Sequence changes in a nanobody modelled against a Bacillota alpha/beta hydrolase

Target, an alpha/beta hydrolase from Bacillota (possibly a single domain): MALIRINFMAASLHRTVPLMVCLPTDKLVPDEQGVPRPIQGPFATLYLLHGILGSEVDWISGTRIQRWADERNLAVVMPAGENSFYTDHPWSGETYSQFIGQELIDFTRRTFPLSHQRDQTFIGGLSMGGYGALYNGLKFHDIFGAIVSLSAGLNVRPGMEKLRQNLSGLRKRPHISMAFLAQI

Starting nanobody, numbered sequentially along the chain: EVQLVESGGGLVQPGGSLRLSCAASGSIFGVEAKAWYRQAPGKGRELVAGIILDIFPVYADSVKGRFTISRDNAKNTLYLQMNSLRPEDTAVYYCAFLMSEDDTDILDFYWGQGTLVTVSS

Modelled complex:
């Protein structure tokens, strides 16, 4: 799994924005004769949003996302979102929804062998990033084929899986994301 | 199986009002967002309004101040109150729920069949 740090000029945000990218393009898979061959794209892609007070490196440094993605031959794009909630800001002219749903998509699809299929393009996140994933996933539903909740599907820590199981026994899927968002 | 059924569409004059309803049936658990989309002839489907986590309403800029999204969870019903209607609001309106039916936490869109709104003199 290749790990790539990118700084690129984001017109939507009027600045250079860092992002981290995981790509399975360095993998070799055996052919029918057992000969190692470069893995073929295009790859399904997860646009993965960090939480409040975080950065583009949080998912890599604090979780198993790189290994989890490697096991699934999944590309992962982790942009810096600062404390923006991934929405448009009239006071600064920073159009974070245009960044997430248009500019970042166009840039990464031109730069890497990513699938352009809606059903192979995902957005996800935690806390502020979870809100950003829901908001941008709704707004750009023609781009994102699914929104990935991080409470169960990307169980990045053992304690989160146990918490998810306990909450699923309580009648409702966790309003932890809603309660956490209300505290922000 | 989840079913979404829209109602309340019709013909209305500019400046008029309509209320759309979306009745949901089946296993409605883990709904992370509920939304109204519209598709005008020859155009793509666009977000009109949504409720994120049953708390945060969001609106397209073109409808802010004119449209109000609401829900009644006891009836599993989503509403769109449309006021000050314009000819540009003419479209098929779709209800959508963003939810997971399993424990993977991958959310999918579940769509209704749509209801036609026509705004003309």

All structures and binding outcomes here are computed, and none rests on an experimental measurement.

1. Pro57Leu/Phe109Asn. In the starting nanobody, the initial lead, CDR2 Pro57 makes no steady target contact, while CDR3 Phe109 packs against target Leu138 and His141. Predicted binding is greatly reduced. No reliable pose emerges. A small amide probably covers this helical surface poorly, although losing the proline could also disturb CDR2.

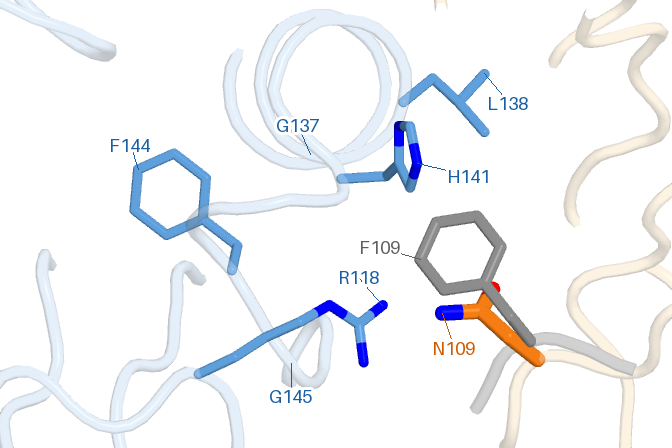
Phe109Asn on the earlier pose near Leu138 and His141, with the old side chain gray, the new one orange and target residues blue. These views use one predicted model apiece and draw its polar contacts as dashes; the text goes by what most predictions agree on, which may be fewer bonds.

2. Leu107Phe. Leu107 in CDR3 pairs its backbone with that of Ile147, on a target strand, and rests against the same residue. The calculation strongly disfavors the change. The complex cannot be placed with confidence, so no contacts explain the result; the ring may be hard to accommodate in this version of the loop.

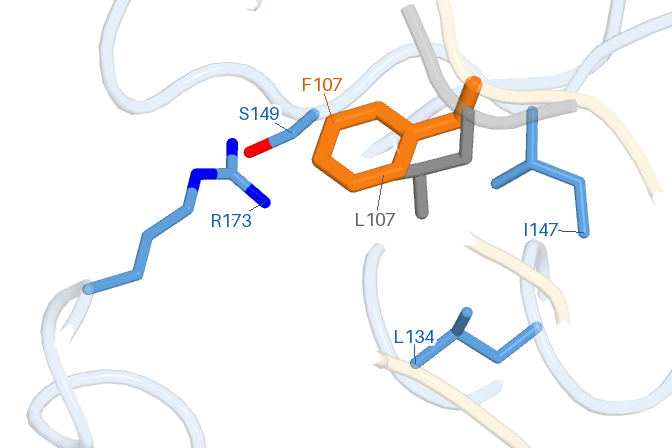
Leu107Phe overlaid on the earlier pose, near target Leu134, Ile147 and Ser149.

3. Asp105Glu. CDR3 Asp105 forms a main-chain hydrogen bond with target Ser149. The modelled interaction gets much weaker, and no dependable pose is found. Since the charge is retained, the longer acidic side chain may fit poorly beside the strand.

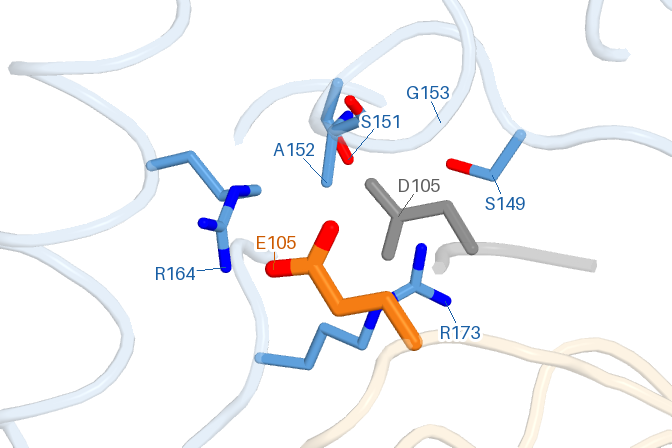
Asp105Glu on the earlier pose, beside target Ser149, Ser151 and Arg173.

4. Glu32Gln/Asp105Pro. Glu32 in CDR1 lies against target Leu134, and Asp105 provides the backbone bond to target Ser149. Predicted binding is improved, and this variant becomes the current lead. In a shifted pose, Gln32 keeps its contact and adds a hydrogen bond to Ser149, while Pro105 packs on target Val148, Leu150 and Phe180. Removing acidic groups from a largely nonpolar surface plausibly helps, but the two contributions cannot be separated.

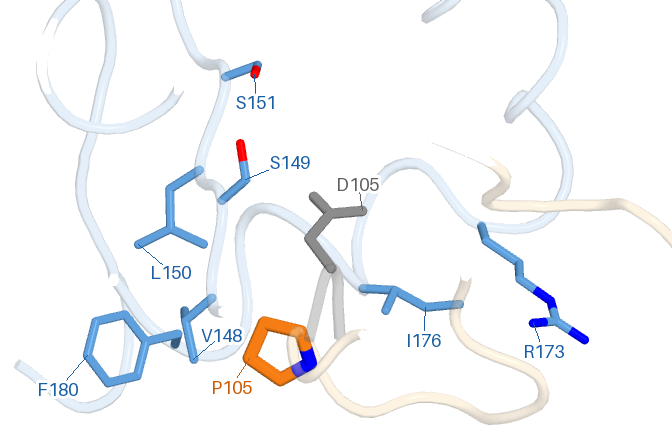
Asp105Pro among target Val148, Ser149, Leu150 and Phe180.

5. Ser100Ala/Phe109Ser. Within CDR3, Ser100 has no persistent target contact, and Phe109 now touches target Leu138, His141 and Ile147. The variant is disfavored by the calculation. Ala100 stays off the target, and Ser109 only grazes His141. The pose moves and framework Tyr37 gains packing on Leu138, which apparently does not make up for the missing ring.

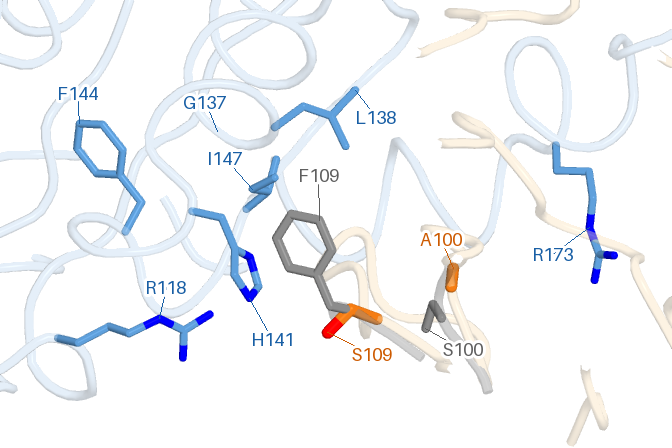
Phe109Ser and Ser100Ala, with target Leu138, His141 and Ile147.

6. Phe29Thr/Ile52Glu. CDR1 Phe29 leans on target Lys172, while CDR2 Ile52 sits among the target's helical residues Tyr131, Leu134, Tyr135 and Leu138. Predicted binding falls sharply, leaving no trustworthy pose. Burying a carboxylate in this hydrophobic patch is the likely cost, though the loss of Phe29 may add to it.

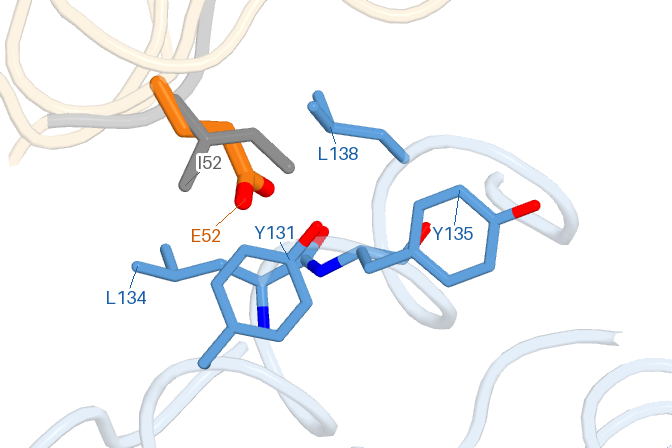
Ile52Glu superimposed on the earlier pose, facing target Tyr131, Leu134, Tyr135 and Leu138.

7. Asp108Arg. Asp108 in CDR3 makes only marginal contact with target Gly145. The modelled interaction gets stronger, and the change is carried into the current lead. The pose shifts, and binder Ile106 gains packing on target Arg173. Arg108 itself lies near that same arginine, an unfavorable pairing of like charges, so the benefit may come indirectly from resettling the loop.

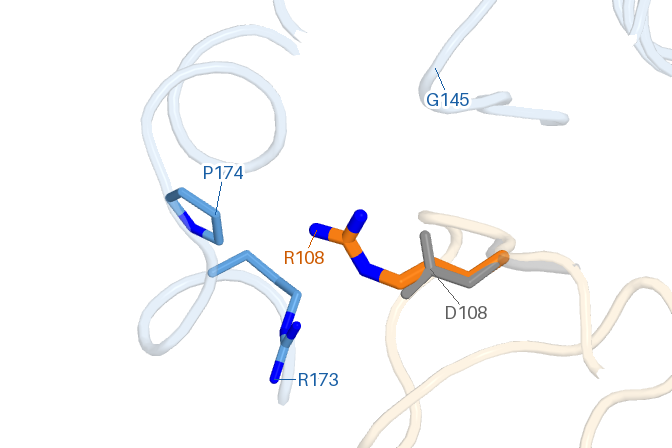
Asp108Arg near target Gly145, Arg173 and Pro174, with the old binder laid onto the new pose.

8. Ile52Trp/Ile106Ser. Ile52 occupies the target patch of Tyr131, Leu134, Tyr135 and Leu138, and CDR3 Ile106 contacts target Leu170, Arg173, Ile176 and Ser177. The calculation heavily disfavors this pair and yields no reliable pose. Tryptophan may be too large for the first site, and serine too small and polar for the second; either could suffice.

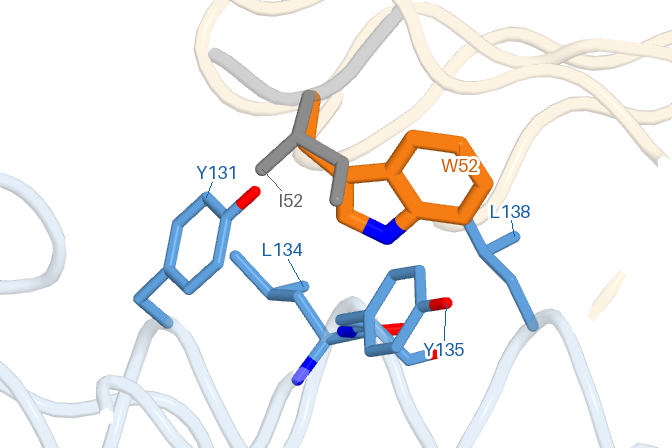
Ile52Trp on the earlier pose, against target Tyr131, Leu134, Tyr135 and Leu138.

9. Leu98Tyr. CDR3 Leu98 packs against target Ile147. Predicted binding is markedly reduced. Tyr98 reaches target Leu138 as well as Ile147, but binder Ile106 loses contact with target Arg173. The rigid, hydroxyl-bearing ring may crowd the junction of helix and strand, so that touching more of the target brings no advantage.

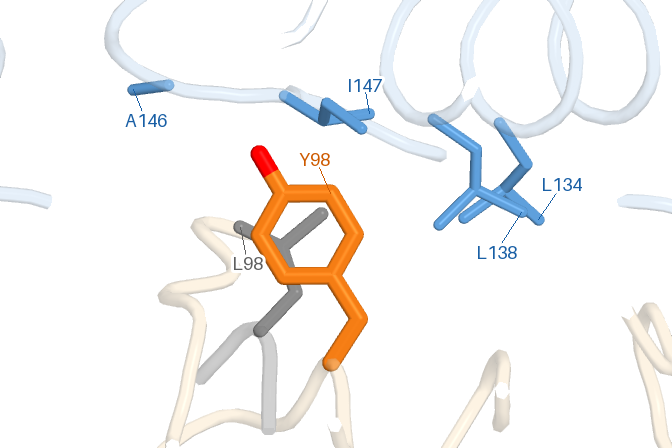
Leu98Tyr beside target Leu134, Leu138 and Ile147.

10. Ala33Ile/Phe109Gln. Ala33 in CDR1 touches target Leu138, which Phe109 also covers along with target His141 and Ile147. The modelled interaction becomes far weaker, with no confidently placed complex. Isoleucine may overfill the space by Leu138, and glutamine again puts a polar group at position 109, but neither is tested alone.

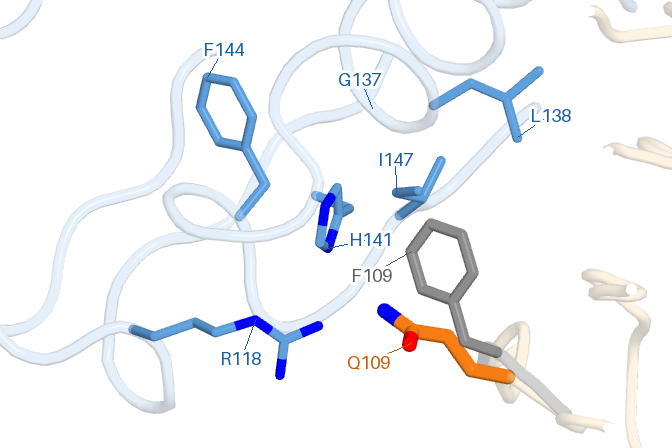
Phe109Gln overlaid on the earlier pose, near target Leu138, His141 and Ile147.

11. Ile55Arg/Thr104Ser/Phe109Leu. CDR2 Ile55 has no steady target partner, CDR3 Thr104 touches target Leu170, and Phe109 spans target Leu138, His141 and Ile147. The calculation favors the variant, which takes over as the current lead. Arg55 and Ser104 make no lasting contact, and Leu109 retains only His141. Binder Leu98 gains Leu138, and Pro105 exchanges target Leu150 for Leu181; the Gln32 bond to target Ser149 and the Ile106 contact with target Arg173 disappear. Leucine may preserve enough nonpolar cover while letting CDR3 repack, although no single change can be credited.

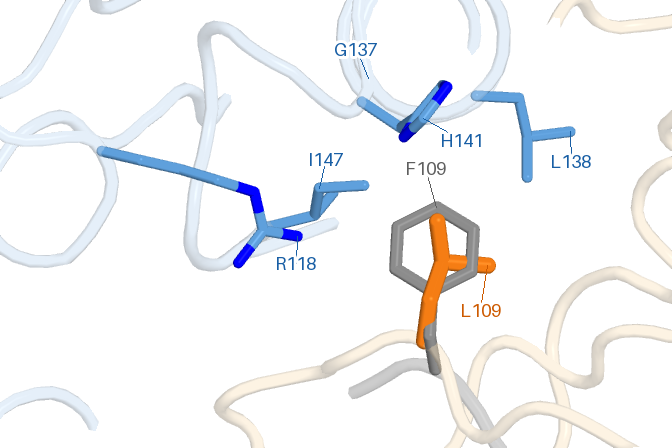
Phe109Leu with target Leu138, His141 and Ile147.

12. Leu98Met/Leu107Tyr. Leu98 now touches target Leu138 and Ile147, and Leu107 both packs on Ile147 and bonds to its backbone. Predicted binding is essentially unchanged, so the current lead stays. Met98 keeps both contacts, while Tyr107 retains the backbone bond and packs on target Ser149 instead. As the pose shifts, binder Pro105 gains a main-chain bond to Ser149 and packing on target Leu150, but leaves target Met178 and Leu181. These exchanges seem to cancel, and an aromatic residue at 107 appears tolerable in this setting.

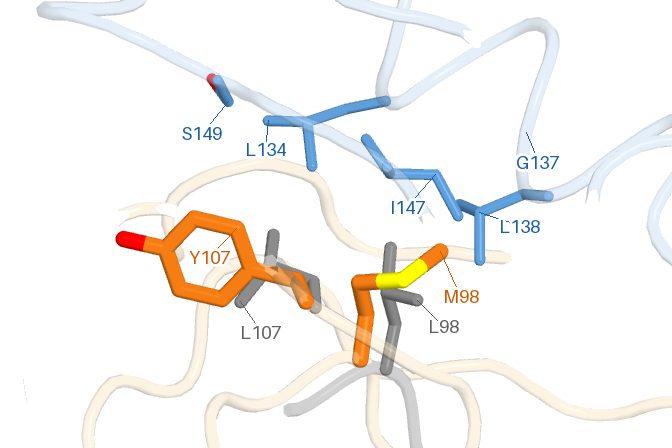
Leu98Met and Leu107Tyr near target Leu138, Ile147 and Ser149.

13. Asp103Phe/Leu107Glu/Arg108His. In CDR3, Asp103 makes no steady contact, Leu107 pairs with target Ile147, and Arg108 now hydrogen-bonds to the backbone of target Gly145. Predicted binding is severely reduced, and the pose is unresolved. A charge beside nonpolar Ile147 is a plausible cause, though the accompanying changes may share responsibility.

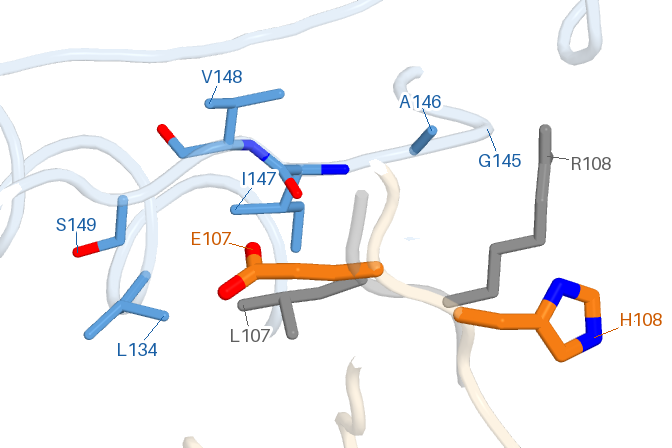
Leu107Glu and Arg108His on the earlier pose, along target Gly145, Ala146 and Ile147.

14. Ile52Tyr/Leu53Phe/Asp103Leu. Ile52 contacts target Tyr131, Leu134, Tyr135 and Leu138, its CDR2 neighbor Leu53 touches target Leu134 and Ala152, and Asp103 has no stable partner. The variant is strongly disfavored by the calculation. Tyr52 loses Leu134, Phe53 loses Ala152, and Leu103 finds no contact. In the altered pose, binder Leu109 gains Leu138, but binder Ala33 and Phe56 part from Leu138 and Tyr131, respectively. The larger rings probably prevent CDR2 from seating closely on the helix.

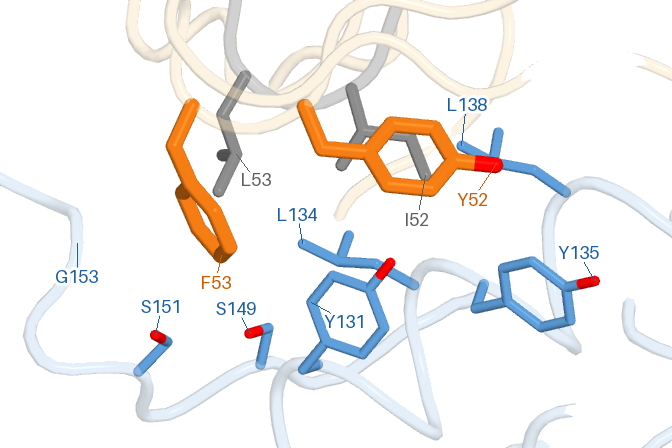
Ile52Tyr and Leu53Phe against target Tyr131, Leu134, Tyr135 and Leu138.

15. Asp103Glu/Pro105Ala/Arg108Tyr. Asp103 is free of steady contacts, Pro105 rests on target Ser177, Met178 and Leu181, and Arg108 bonds to target Gly145. The modelled interaction stays about the same, and the variant is not carried forward. Glu103 remains unengaged, Ala105 only brushes the target from Ile147 to Leu150, and Tyr108 packs on target Ala146. Binder Gln32 regains its hydrogen bond to target Ser149. These gains may offset the lost proline packing, suggesting that neither Pro105 nor Arg108 is indispensable.

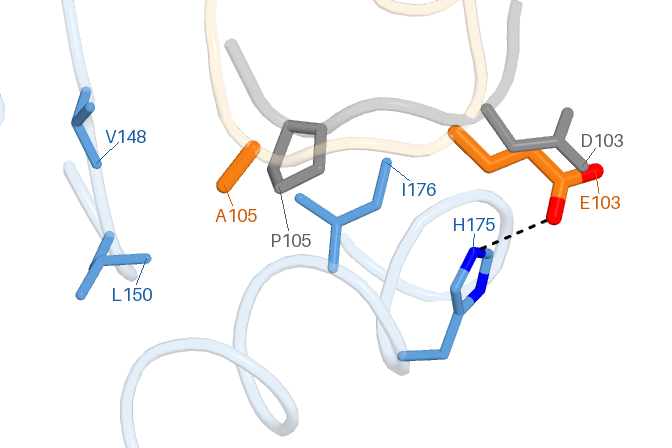
Pro105Ala and Asp103Glu near target Val148, Leu150 and Ile176, with the old binder laid onto the new pose.

16. Val58Asn/Leu109Val. CDR2 Val58 lies against target Tyr135, and Leu109 against target His141. Predicted binding drops steeply. Asn58 still touches Tyr135, but Val109 has no steady contact. Binder Ile52 also loses target Leu138, and Pro105 loses target Met178 and Leu181. Valine seems too short to reach His141, and an amide may suit the tyrosine ring less well than a nonpolar group.

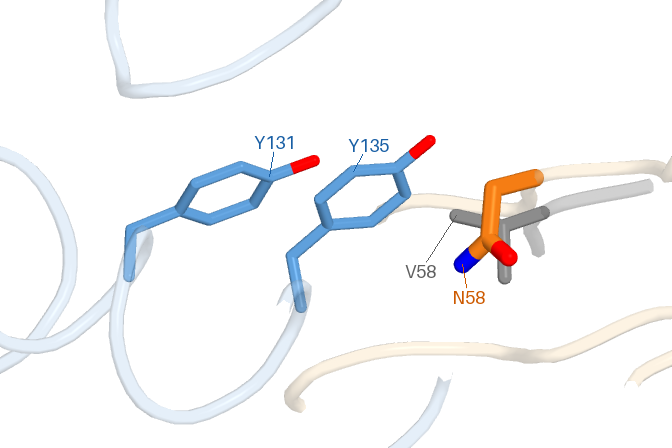
Val58Asn beside target Tyr131 and Tyr135.

17. Val58Trp/Leu107Phe/Arg108Thr. The original residues contact target Tyr135, Ile147 and Gly145, respectively. The modelled interaction gets weaker. Trp58 packs on and hydrogen-bonds to Tyr135, Phe107 keeps the backbone bond to Ile147 but packs on target Ser149, and Thr108 touches target Ala146. Binder Pro105 adds a main-chain bond to Ser149 and contact with target Leu150. The contacts do not readily explain the decline, though Phe107 is compatible with a defined pose here, unlike in variant 2.

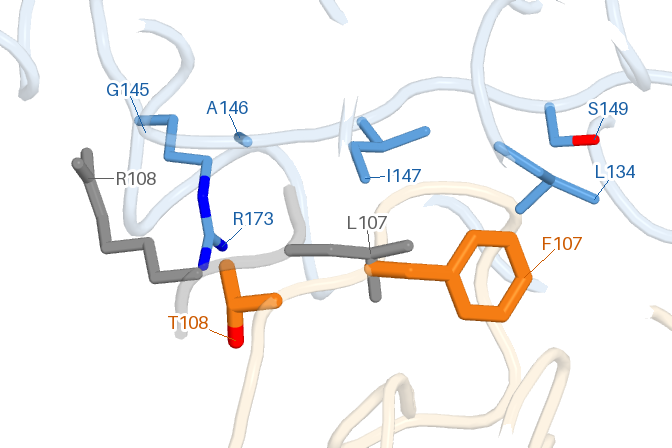
Leu107Phe and Arg108Thr along target Gly145, Ala146, Ile147 and Ser149.

18. Ile52Asn/Leu53Phe/Asp103Ile. Ile52 covers target Tyr131, Leu134, Tyr135 and Leu138, Leu53 touches target Leu134 and Ala152, and Asp103 lacks a steady contact. The calculation disfavors this variant by a wide margin. The pose shifts, with Asn52 keeping only Leu134 and hydrogen-bonding to the backbone and side chain of target Ser149. Neither Phe53 nor Ile103 engages the target. Binder Ala33 and Leu98 both lose Leu138, and Pro105 loses target Met178. The new polar bonds appear to be a poor substitute for hydrophobic packing.

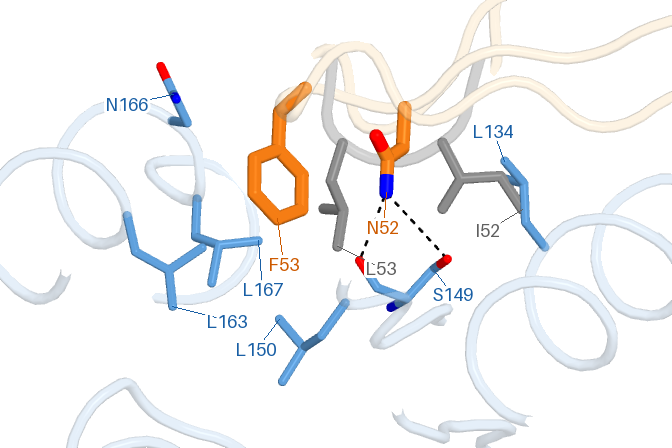
Ile52Asn and Leu53Phe near target Leu134, Ser149 and Leu150, with the old binder laid onto the new pose.

The best design overall is variant 11, which carries Glu32Gln/Ile55Arg/Thr104Ser/Asp105Pro/Asp108Arg/Phe109Leu. Its predicted binding is greatly improved over the start, and its interface is modelled with confidence.

Final nanobody: EVQLVESGGGLVQPGGSLRLSCAASGSIFGVQAKAWYRQAPGKGRELVAGIILDRFPVYADSVKGRFTISRDNAKNTLYLQMNSLRPEDTAVYYCAFLMSEDDSPILRLYWGQGTLVTVSS

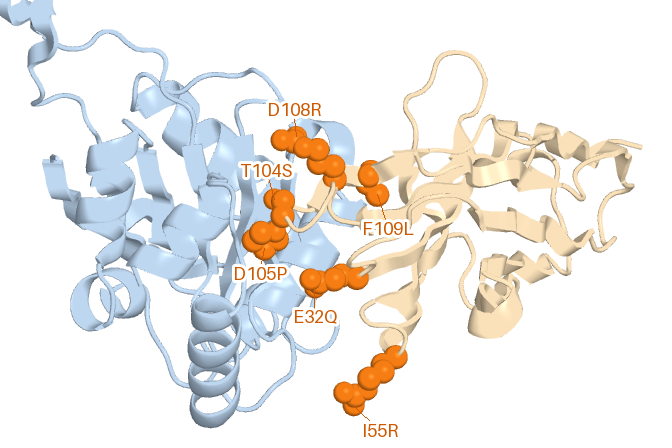
The whole final complex, with the target pale blue, the binder pale orange and side chains differing from the start as orange spheres.

Against this target, the predictions favor close nonpolar packing on the helix bearing Tyr131, Leu134, Tyr135 and Leu138. Binder Ile52 is central, supported by Ala33, Leu47, Leu53, Phe56 and Val58. Every variant with a charged, polar or aromatic replacement at 52 is strongly disfavored, although each includes other changes. Target His141 is met by framework Tyr37, Arg45 and Trp111 and by position 109, where leucine or phenylalanine appears preferable to shorter or polar residues.

Along the target strand, the predictions favor CDR3 backbone pairing with Ile147, with leucine the safest choice at binder position 107 and a flexible aliphatic residue at 98. Binder Pro105 and Ile106 cover the target helix from Ile176 to Leu181, while Arg108 bonds to target Gly145 and Asp102 forms a salt bridge with target Arg173. The calculations point away from acidic residues at 105, 107 and 108, from tyrosine at 98, and from trading well-fitted hydrophobic contacts for extra bulk or hydrogen bonds.